# Mutating a two-helix minibinder against a Streptomyces ESX-1 secretion-associated protein

A tyrosine on the target's helical surface meets both helices of the binder at once, a leucine from one and a valine from the other. It belongs to an ESX-1 secretion-associated protein from Streptomyces, and it lies in a long site rich in leucines and aromatic rings, interspersed with polar and charged residues.

Target sequence: MAQEHFTVHPEKLRALSRDFAHGSERLDAQVKRFADKAENVDDAFGVLSESTEALAKYVEMTQATVASLQQLRQQLGGYARGLDHSAASYEYTDAQHAAEFKGA

Starting minibinder, 82 residues: MTLLEKLREGLEAIKETFEEVDRLERISKDFFEIIEKYGEDLKKSQKKAQRKIKKVKKLLKKNIKAVEKTIKIVEKEIKALS

Predicted structure:
Amino acid sequence: MAQEHFTVHPEKLRALSRDFAHGSERLDAQVKRFADKAENVDDAFGVLSESTEALAKYVEMTQATVASLQQLRQQLGGYARGLDHSAASYEYTDAQHAAEFKGA
Amino acid sequence: MTLLEKLREGLEAIKETFEEVDRLERISKDFFEIIEKYGEDLKKSQKKAQRKIKKVKKLLKKNIKAVEKTIKIVEKEIKALS
Repeated sequence: MAQEHFTVHPEKLRALSRDFAHGSERLDAQVKRFADKAENVDDAFGVLSESTEALAKYVEMTQATVASLQQLRQQLGGYARGLDHSAASYEYTDAQHAAEFKGA
Repeated sequence: MTLLEKLREGLEAIKETFEEVDRLERISKDFFEIIEKYGEDLKKSQKKAQRKIKKVKKLLKKNIKAVEKTIKIVEKEIKALS
């Protein structure tokens, strides 16, 4: 049974990279908006004595979420660069395959 | 702006952030089928990204629930003080 030849489309990998880079940029904007709106409750501590523990947990969880979102943003940038690198590697491998068929 | 309004704006911002991360998950899944043809290194990188995305989604869900609970506790205390 003959195996089908897989056509490598490096431009599709580069399009994926741009989508993840775009997603990283959008996430960065959302993280800044989230941190600005979600963490601004410090002035309630000490005034609402019954709510203070709940507010402290909210602030702590919000800060952990912001840190995790910032890590995700950075990882998305790395993933986009990895896709670009993989596209270049597949182009090189395809060129090596063609040279091998033509060589002695 | 009142504390309750700050908390509600925070809740909406968290929900918006969850929607963006959920969209990133769909983008990652939609492209998995394409990259599956290109080899183990790319698949490992995608799986690592997908795992992190899922972890962040879970954390965002927990944060949403915590904010909703906090809003209820604050509402009760403010009403009791009035």

That tyrosine is target Tyr58, and its partners are binder Leu7 and Val67. Every structure and binding outcome here is a computer prediction, not a measurement. Each design mutates the incumbent, meaning the best binder so far, and is compared with it. Mutations carry forward only when their design becomes the incumbent.

## 1. Asn63→Arg + Glu77→Tyr

The prediction is that Asn63→Arg + Glu77→Tyr leaves binding about unchanged. Both positions lie on binder helix 2. Arg63 still rests against target Met61 but loses the hydrogen bond to target Thr65. Tyr77 lies against target Leu48 and Ser51, giving up glutamate's hydrogen bonds to the target backbone from Ser49 to Ser51. These bonds seem dispensable, or their loss is offset. The starting binder remains the incumbent.

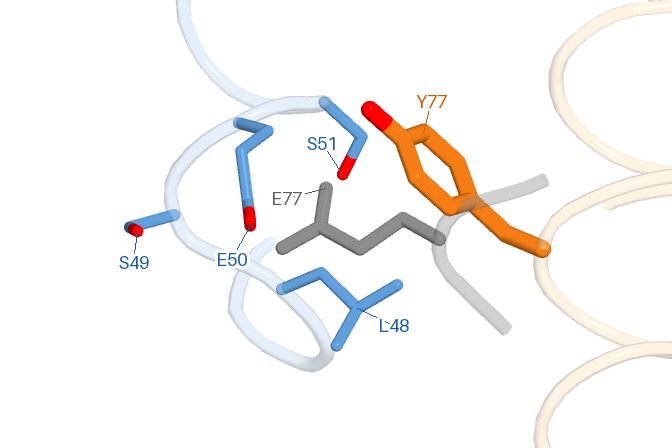
Binder Glu77→Tyr is shown with the old side chain gray, the new one orange, and target Leu48, Ser49, Glu50 and Ser51 blue. The close-ups each come from a single predicted structure, whose polar contacts are dashed; the text goes by what most predictions agree on, which may be fewer bonds.

## 2. Leu24→Ser

Computed against the incumbent, Leu24→Ser comes out negative for binding and is dropped. On binder helix 1, Leu24 covers target Gly23 and Leu76. Glycine has no side chain, so it leaves room that a large hydrophobic neighbor can fill. Serine is probably too small and polar for the job, although its placement is too uncertain to describe its contacts.

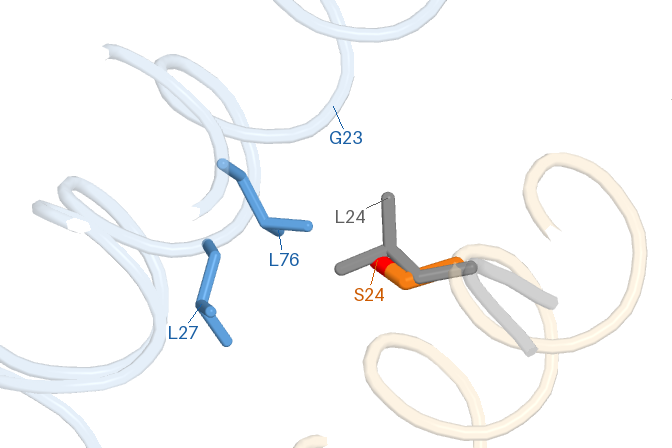
Binder Leu24→Ser is shown with target Gly23, Leu27 and Leu76.

## 3. Ala49→Met + Ala66→Thr

Introduced into this binder, Ala49→Met + Ala66→Thr is a predicted improvement for binding. On helix 2, Ala49 reaches only target Tyr79, whereas the long, flexible methionine also reaches Gln75 and Leu76. Ala66 grazes target Met61, and Thr66 adds only glancing contact with Lys57 and Tyr58. Fuller packing at position 49 is a plausible cause, but neither mutation is tested alone. Both enter the new incumbent.

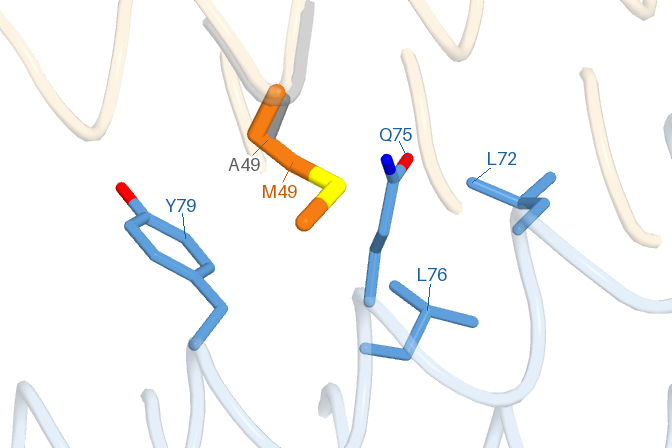
Binder Ala49→Met appears beside target Leu72, Gln75, Leu76 and Tyr79.

## 4. Phe31→Lys

Introducing Phe31→Lys greatly increases the binder's predicted affinity, and this design becomes the incumbent. Either side chain lies against target Leu16, so that contact does not explain the gain. Elsewhere on helix 1, binder Val21 and Leu24 pick up target Leu72 and Gly23, and the backbone of binder Ala13 bonds to target Gln30. With target Asp19 nearby, position 31 may prefer a polar tip to a wholly hydrophobic ring.

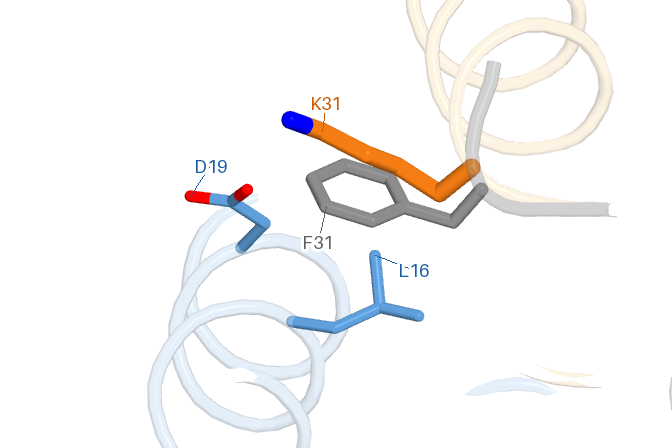
Binder Phe31→Lys is drawn with target Leu16 and Asp19.

## 5. Lys48→His

One would expect the Lys48→His variant to bind about as tightly as the incumbent. Lys48, on helix 2, only brushes target Gln75, while histidine forms a hydrogen bond with it. Such a bond may earn little because both partners could otherwise bond to water. Lysine stays.

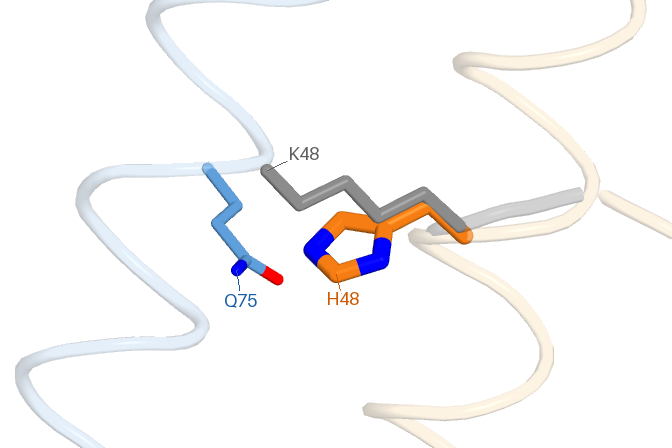
Binder Lys48→His is shown next to target Gln75.

## 6. Lys52→Thr

The modelling suggests that Lys52→Thr leaves binding much as it is. Both side chains reach from helix 2 to target Gln71, Leu72 and Gln75. Lysine hydrogen-bonds to target Ser68 and Gln71, and threonine bonds to Gln75 instead. With that packing preserved, the exchange looks roughly even, and the incumbent stands.

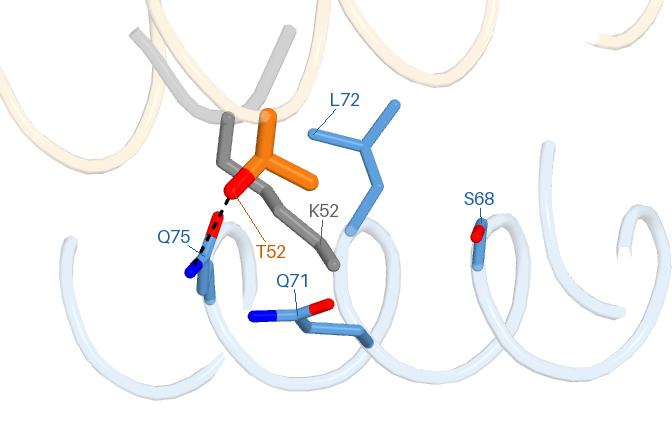
Binder Lys52→Thr appears with target Ser68, Gln71, Leu72 and Gln75.

## 7. Leu24→Phe + Tyr38→Phe

The computed outcome for Leu24→Phe + Tyr38→Phe is flat for binding, so neither is kept. Phe24 retains target Gly23 and Leu76 and adds Phe20, consistent with a place for hydrophobic bulk. Farther along helix 1, Phe38 keeps target Leu13 and Tyr90 but loses Val8 and, lacking a hydroxyl, the bond to the backbone of target His9. A gain at one position could conceal a loss at the other.

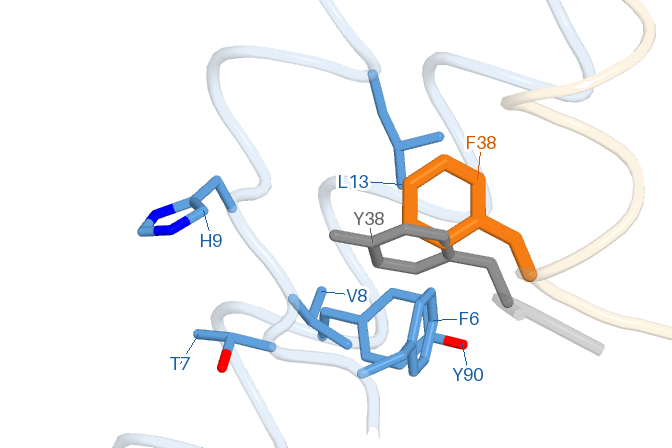
Binder Tyr38→Phe is drawn among target Val8, His9, Leu13 and Tyr90.

## 8. Glu77→His

In this binder, Glu77→His is a neutral change for predicted binding. Glutamate bonds to the target backbone from Ser49 to Ser51, but also brings its negative charge close to target Glu50. Histidine sheds both the backbone bonds and the repulsion while keeping a hydrogen bond to target Ser51. The effects may cancel, and Glu77 stays.

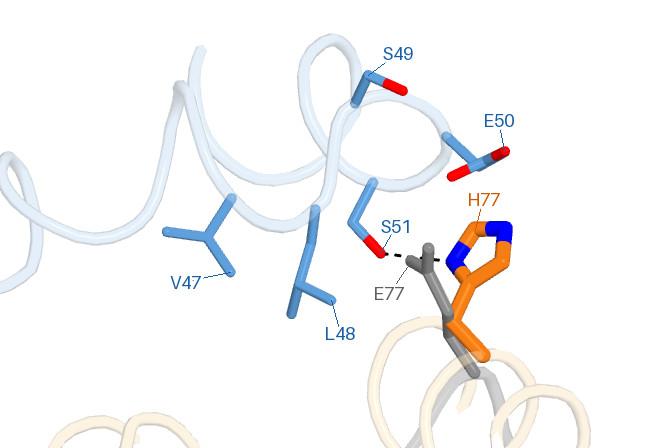
Binder Glu77→His is shown along target Val47 through Ser51.

## 9. Ile53→Thr

Introducing Ile53→Thr lowers the modelled affinity, so isoleucine is retained. Both residues meet target Leu72 from helix 2, and both branch at the beta carbon. Threonine, however, is smaller and carries a hydroxyl, which probably makes it a poorer neighbor for leucine. A contact can persist while its chemistry worsens.

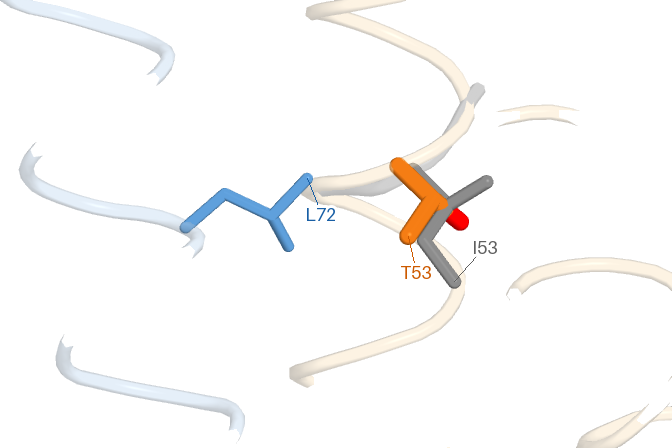
Binder Ile53→Thr appears beside target Leu72.

## 10. Lys37→Met

The Lys37→Met variant is expected to hold the target about as tightly as the incumbent does. Lys37, on helix 1, has no consistent partner, and methionine merely skims target Phe6. So light a touch probably buries too little surface to matter. The mutation is not kept.

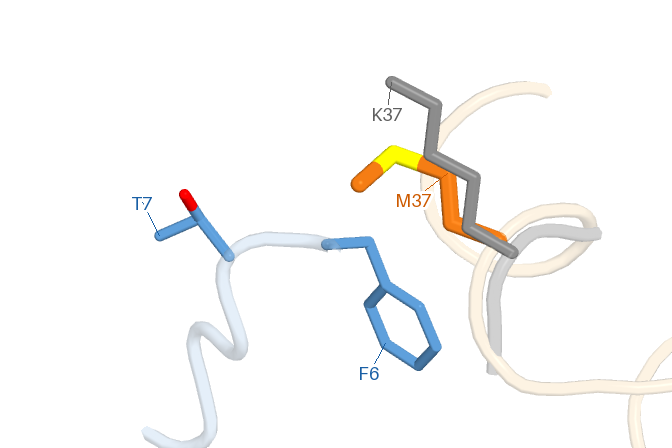
Binder Lys37→Met is drawn with target Phe6 and Thr7.

## 11. Met49→Trp + Lys62→Ile

The forecast for Met49→Trp + Lys62→Ile is essentially unchanged binding. On helix 2, tryptophan keeps methionine's contacts with target Leu76 and Tyr79, trading Phe20 for Leu72 and Gln75. Binder position 62 leans on target Met61 as either lysine or isoleucine. There seems to be room for a large ring at 49, with no evident reward in this pairing. The incumbent holds.

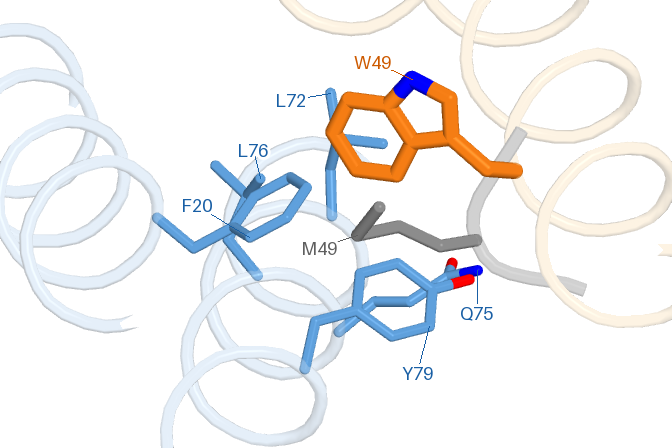
Binder Met49→Trp is shown with target Phe20, Leu72, Gln75, Leu76 and Tyr79.

## 12. Lys31→Tyr

Computed against the incumbent, Lys31→Tyr comes out level for binding, and lysine stays. Tyrosine rests on target Leu16, just as lysine and phenylalanine do. Since an uncharged ring can match lysine, neither positive charge nor removal of the ring fully explains design 4. What lysine and tyrosine share is a hydrophobic body with a polar end, which may be what this position prefers.

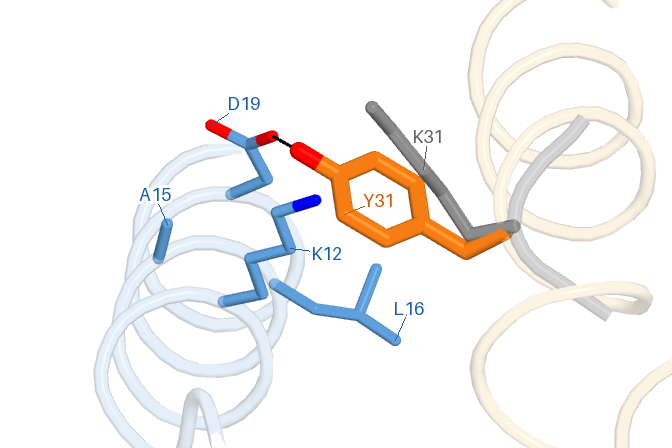
Binder Lys31→Tyr appears with target Lys12, Ala15, Leu16 and Asp19.

## 13. Thr17→Glu

Placed in this binder, Thr17→Glu is a predicted setback for binding and is discarded. Both helix 1 side chains sit against target Gln30 and Leu69. Glutamate adds a hydrogen bond to the backbone of target Val31, while binder Ala13 loses its bond to target Gln30. Pulling a carboxylate out of water beside a leucine probably costs more than the new bond repays.

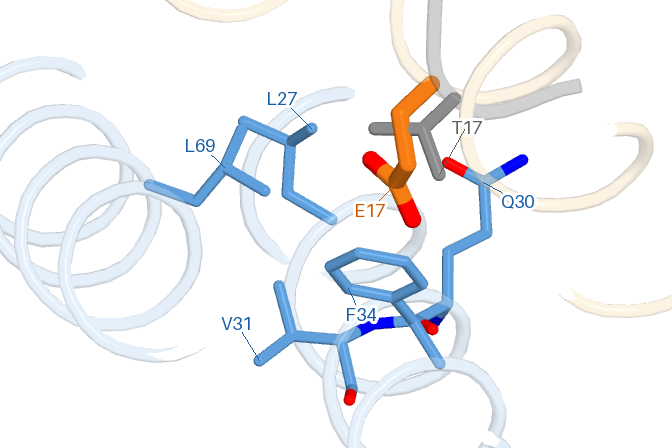
Binder Thr17→Glu is drawn among target Leu27, Gln30, Val31, Phe34 and Leu69.

## 14. Ile35→Val + Leu42→Val

Introducing Ile35→Val + Leu42→Val leaves computed affinity about where it was. Binder Ile35 on helix 1 contacts target Leu16, and binder Leu42 on helix 2 contacts target Leu83. The shorter valines scarcely reach those partners, while binder Lys31 gains a salt bridge to target Asp19. This region seems to tolerate modest trimming, but the incumbent is unchanged.

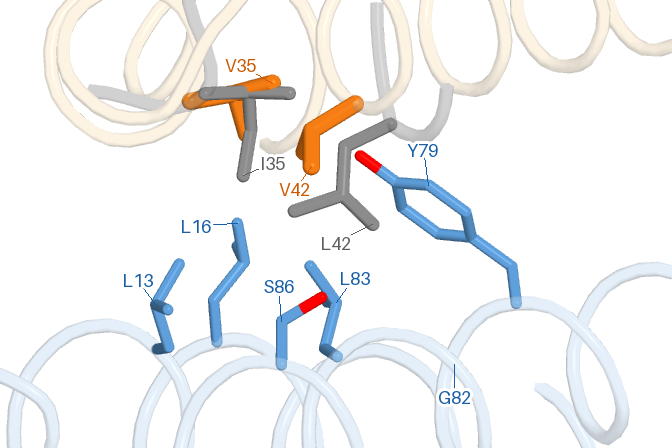
Binder Ile35→Val + Leu42→Val is shown with target Leu13, Leu16, Tyr79, Leu83 and Ser86.

## 15. Glu16→Gln + Val21→Leu

One would expect the Glu16→Gln + Val21→Leu variant to bind more weakly than the incumbent. On helix 1, Gln16 replaces a salt bridge to target Arg33 with hydrogen bonds to Gln30 and Arg33. Leu21 keeps target Leu72 and adds Leu27, while binder Thr17 slips off target Gln30. The lost charge pair or crowding by leucine could be responsible, and this design cannot separate them. Neither mutation is kept.

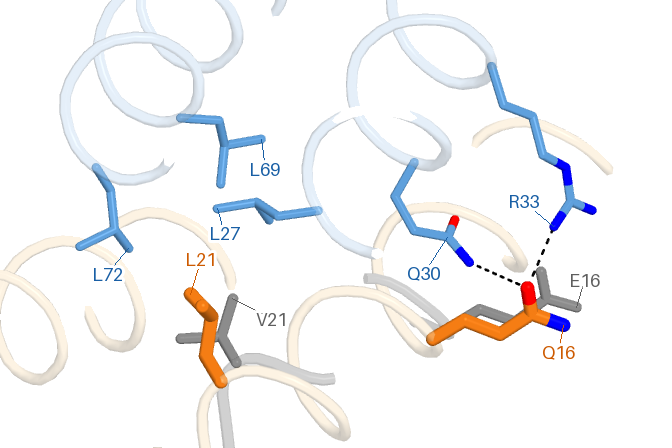
Binder Glu16→Gln + Val21→Leu appears with target Leu27, Gln30, Arg33, Leu69 and Leu72.

## 16. Lys6→His + Lys52→Thr

The prediction is that Lys6→His + Lys52→Thr weakens binding, so the incumbent stands. Early in helix 1, Lys6 forms a salt bridge with target Asp43 and bonds to the backbone of target Asn40. Histidine simply rests against Asn40. Thr52 repeats its contacts from design 6, where it is neutral alone. Suspicion therefore falls on His6, although an effect of the combination remains possible.

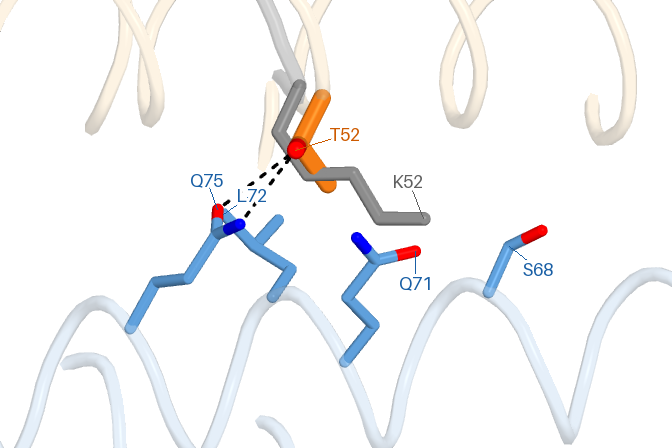
Binder Lys52→Thr is drawn beside target Ser68, Gln71, Leu72 and Gln75.

## 17. Ile14→Arg + Glu77→Lys

The computed result for Ile14→Arg + Glu77→Lys is flat for binding. On helix 1, arginine preserves isoleucine's contact with target Phe34 and extends to hydrogen-bond with Tyr58 and Thr62. Binder Lys77 loses glutamate's hydrogen bonds and only grazes target Glu50 and Ser51. The mutations may offset each other or may each do little. Neither carries forward.

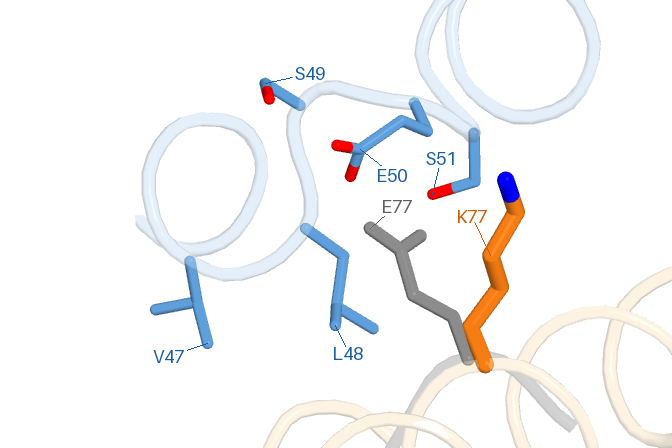
Binder Glu77→Lys is shown along target Val47 through Ser51.

## 18. Ile14→Tyr

Introduced into this binder, Ile14→Tyr improves predicted binding and joins the incumbent. Like isoleucine, tyrosine lies against target Phe34, but it also reaches target Thr65 and hydrogen-bonds to Thr62. Its ring and hydroxyl plausibly suit a patch that is aromatic on one side and polar on the other. Shifts elsewhere, including a salt bridge from binder Lys31 to target Asp19, may contribute.

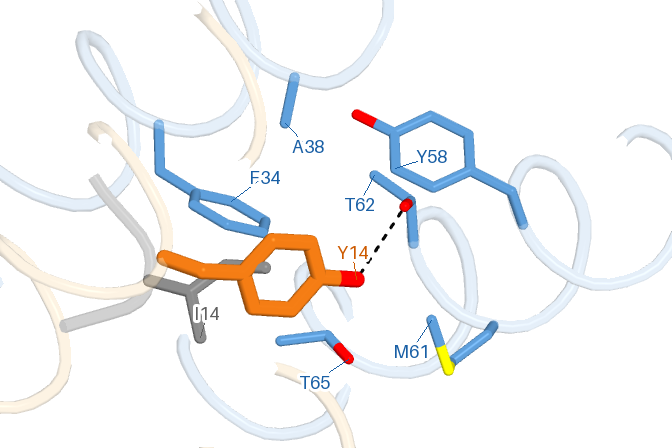
Binder Ile14→Tyr appears among target Phe34, Tyr58, Met61, Thr62 and Thr65.

## The resulting binder

Design 18 is the best overall, carrying Ile14→Tyr + Phe31→Lys + Ala49→Met + Ala66→Thr. It is predicted to bind far better than the starting binder, and its interface is modelled with confidence.

Final sequence: MTLLEKLREGLEAYKETFEEVDRLERISKDKFEIIEKYGEDLKKSQKKMQRKIKKVKKLLKKNIKTVEKTIKIVEKEIKALS

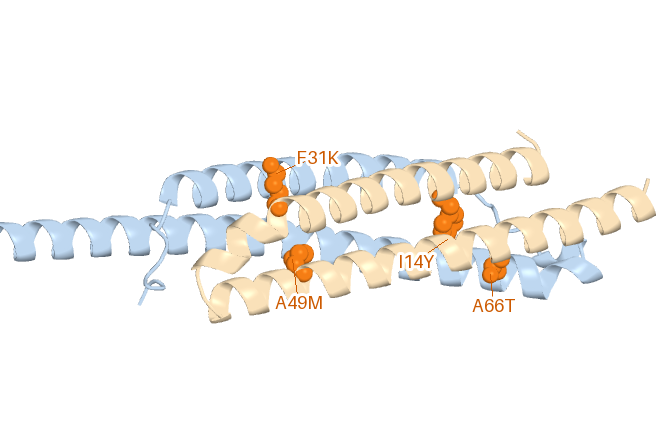
The whole final complex shows the target in pale blue and the binder in pale orange, with side chains that differ from the start as orange spheres.

## What this target wants from a binder

The predictions favor hydrophobic packing along both binder helices: leucine or perhaps phenylalanine at 24 over target Gly23 and Leu76, and isoleucine at 53 near target Leu72. They also favor methionine at 49 against target Leu76 and Tyr79, though its benefit is seen only together with binder Thr66.

Where the target mixes hydrophobic and polar groups, they favor side chains that do the same. Binder position 31, the site of the largest predicted gain, takes lysine or tyrosine beside target Leu16 and Asp19. Position 14 takes tyrosine between target Phe34 and Thr62. Binder Lys6 and Glu16 look worth keeping, although that evidence comes from paired mutations. Positions 37, 48, 52 and 77 tolerate the single substitutions tried.

The predictions argue against phenylalanine at binder position 31, small polar residues at 24 or 53, and glutamate in place of the compact Thr17. An extra hydrogen bond alone is no assurance of tighter predicted binding, since the rest of the side chain must also suit its surroundings.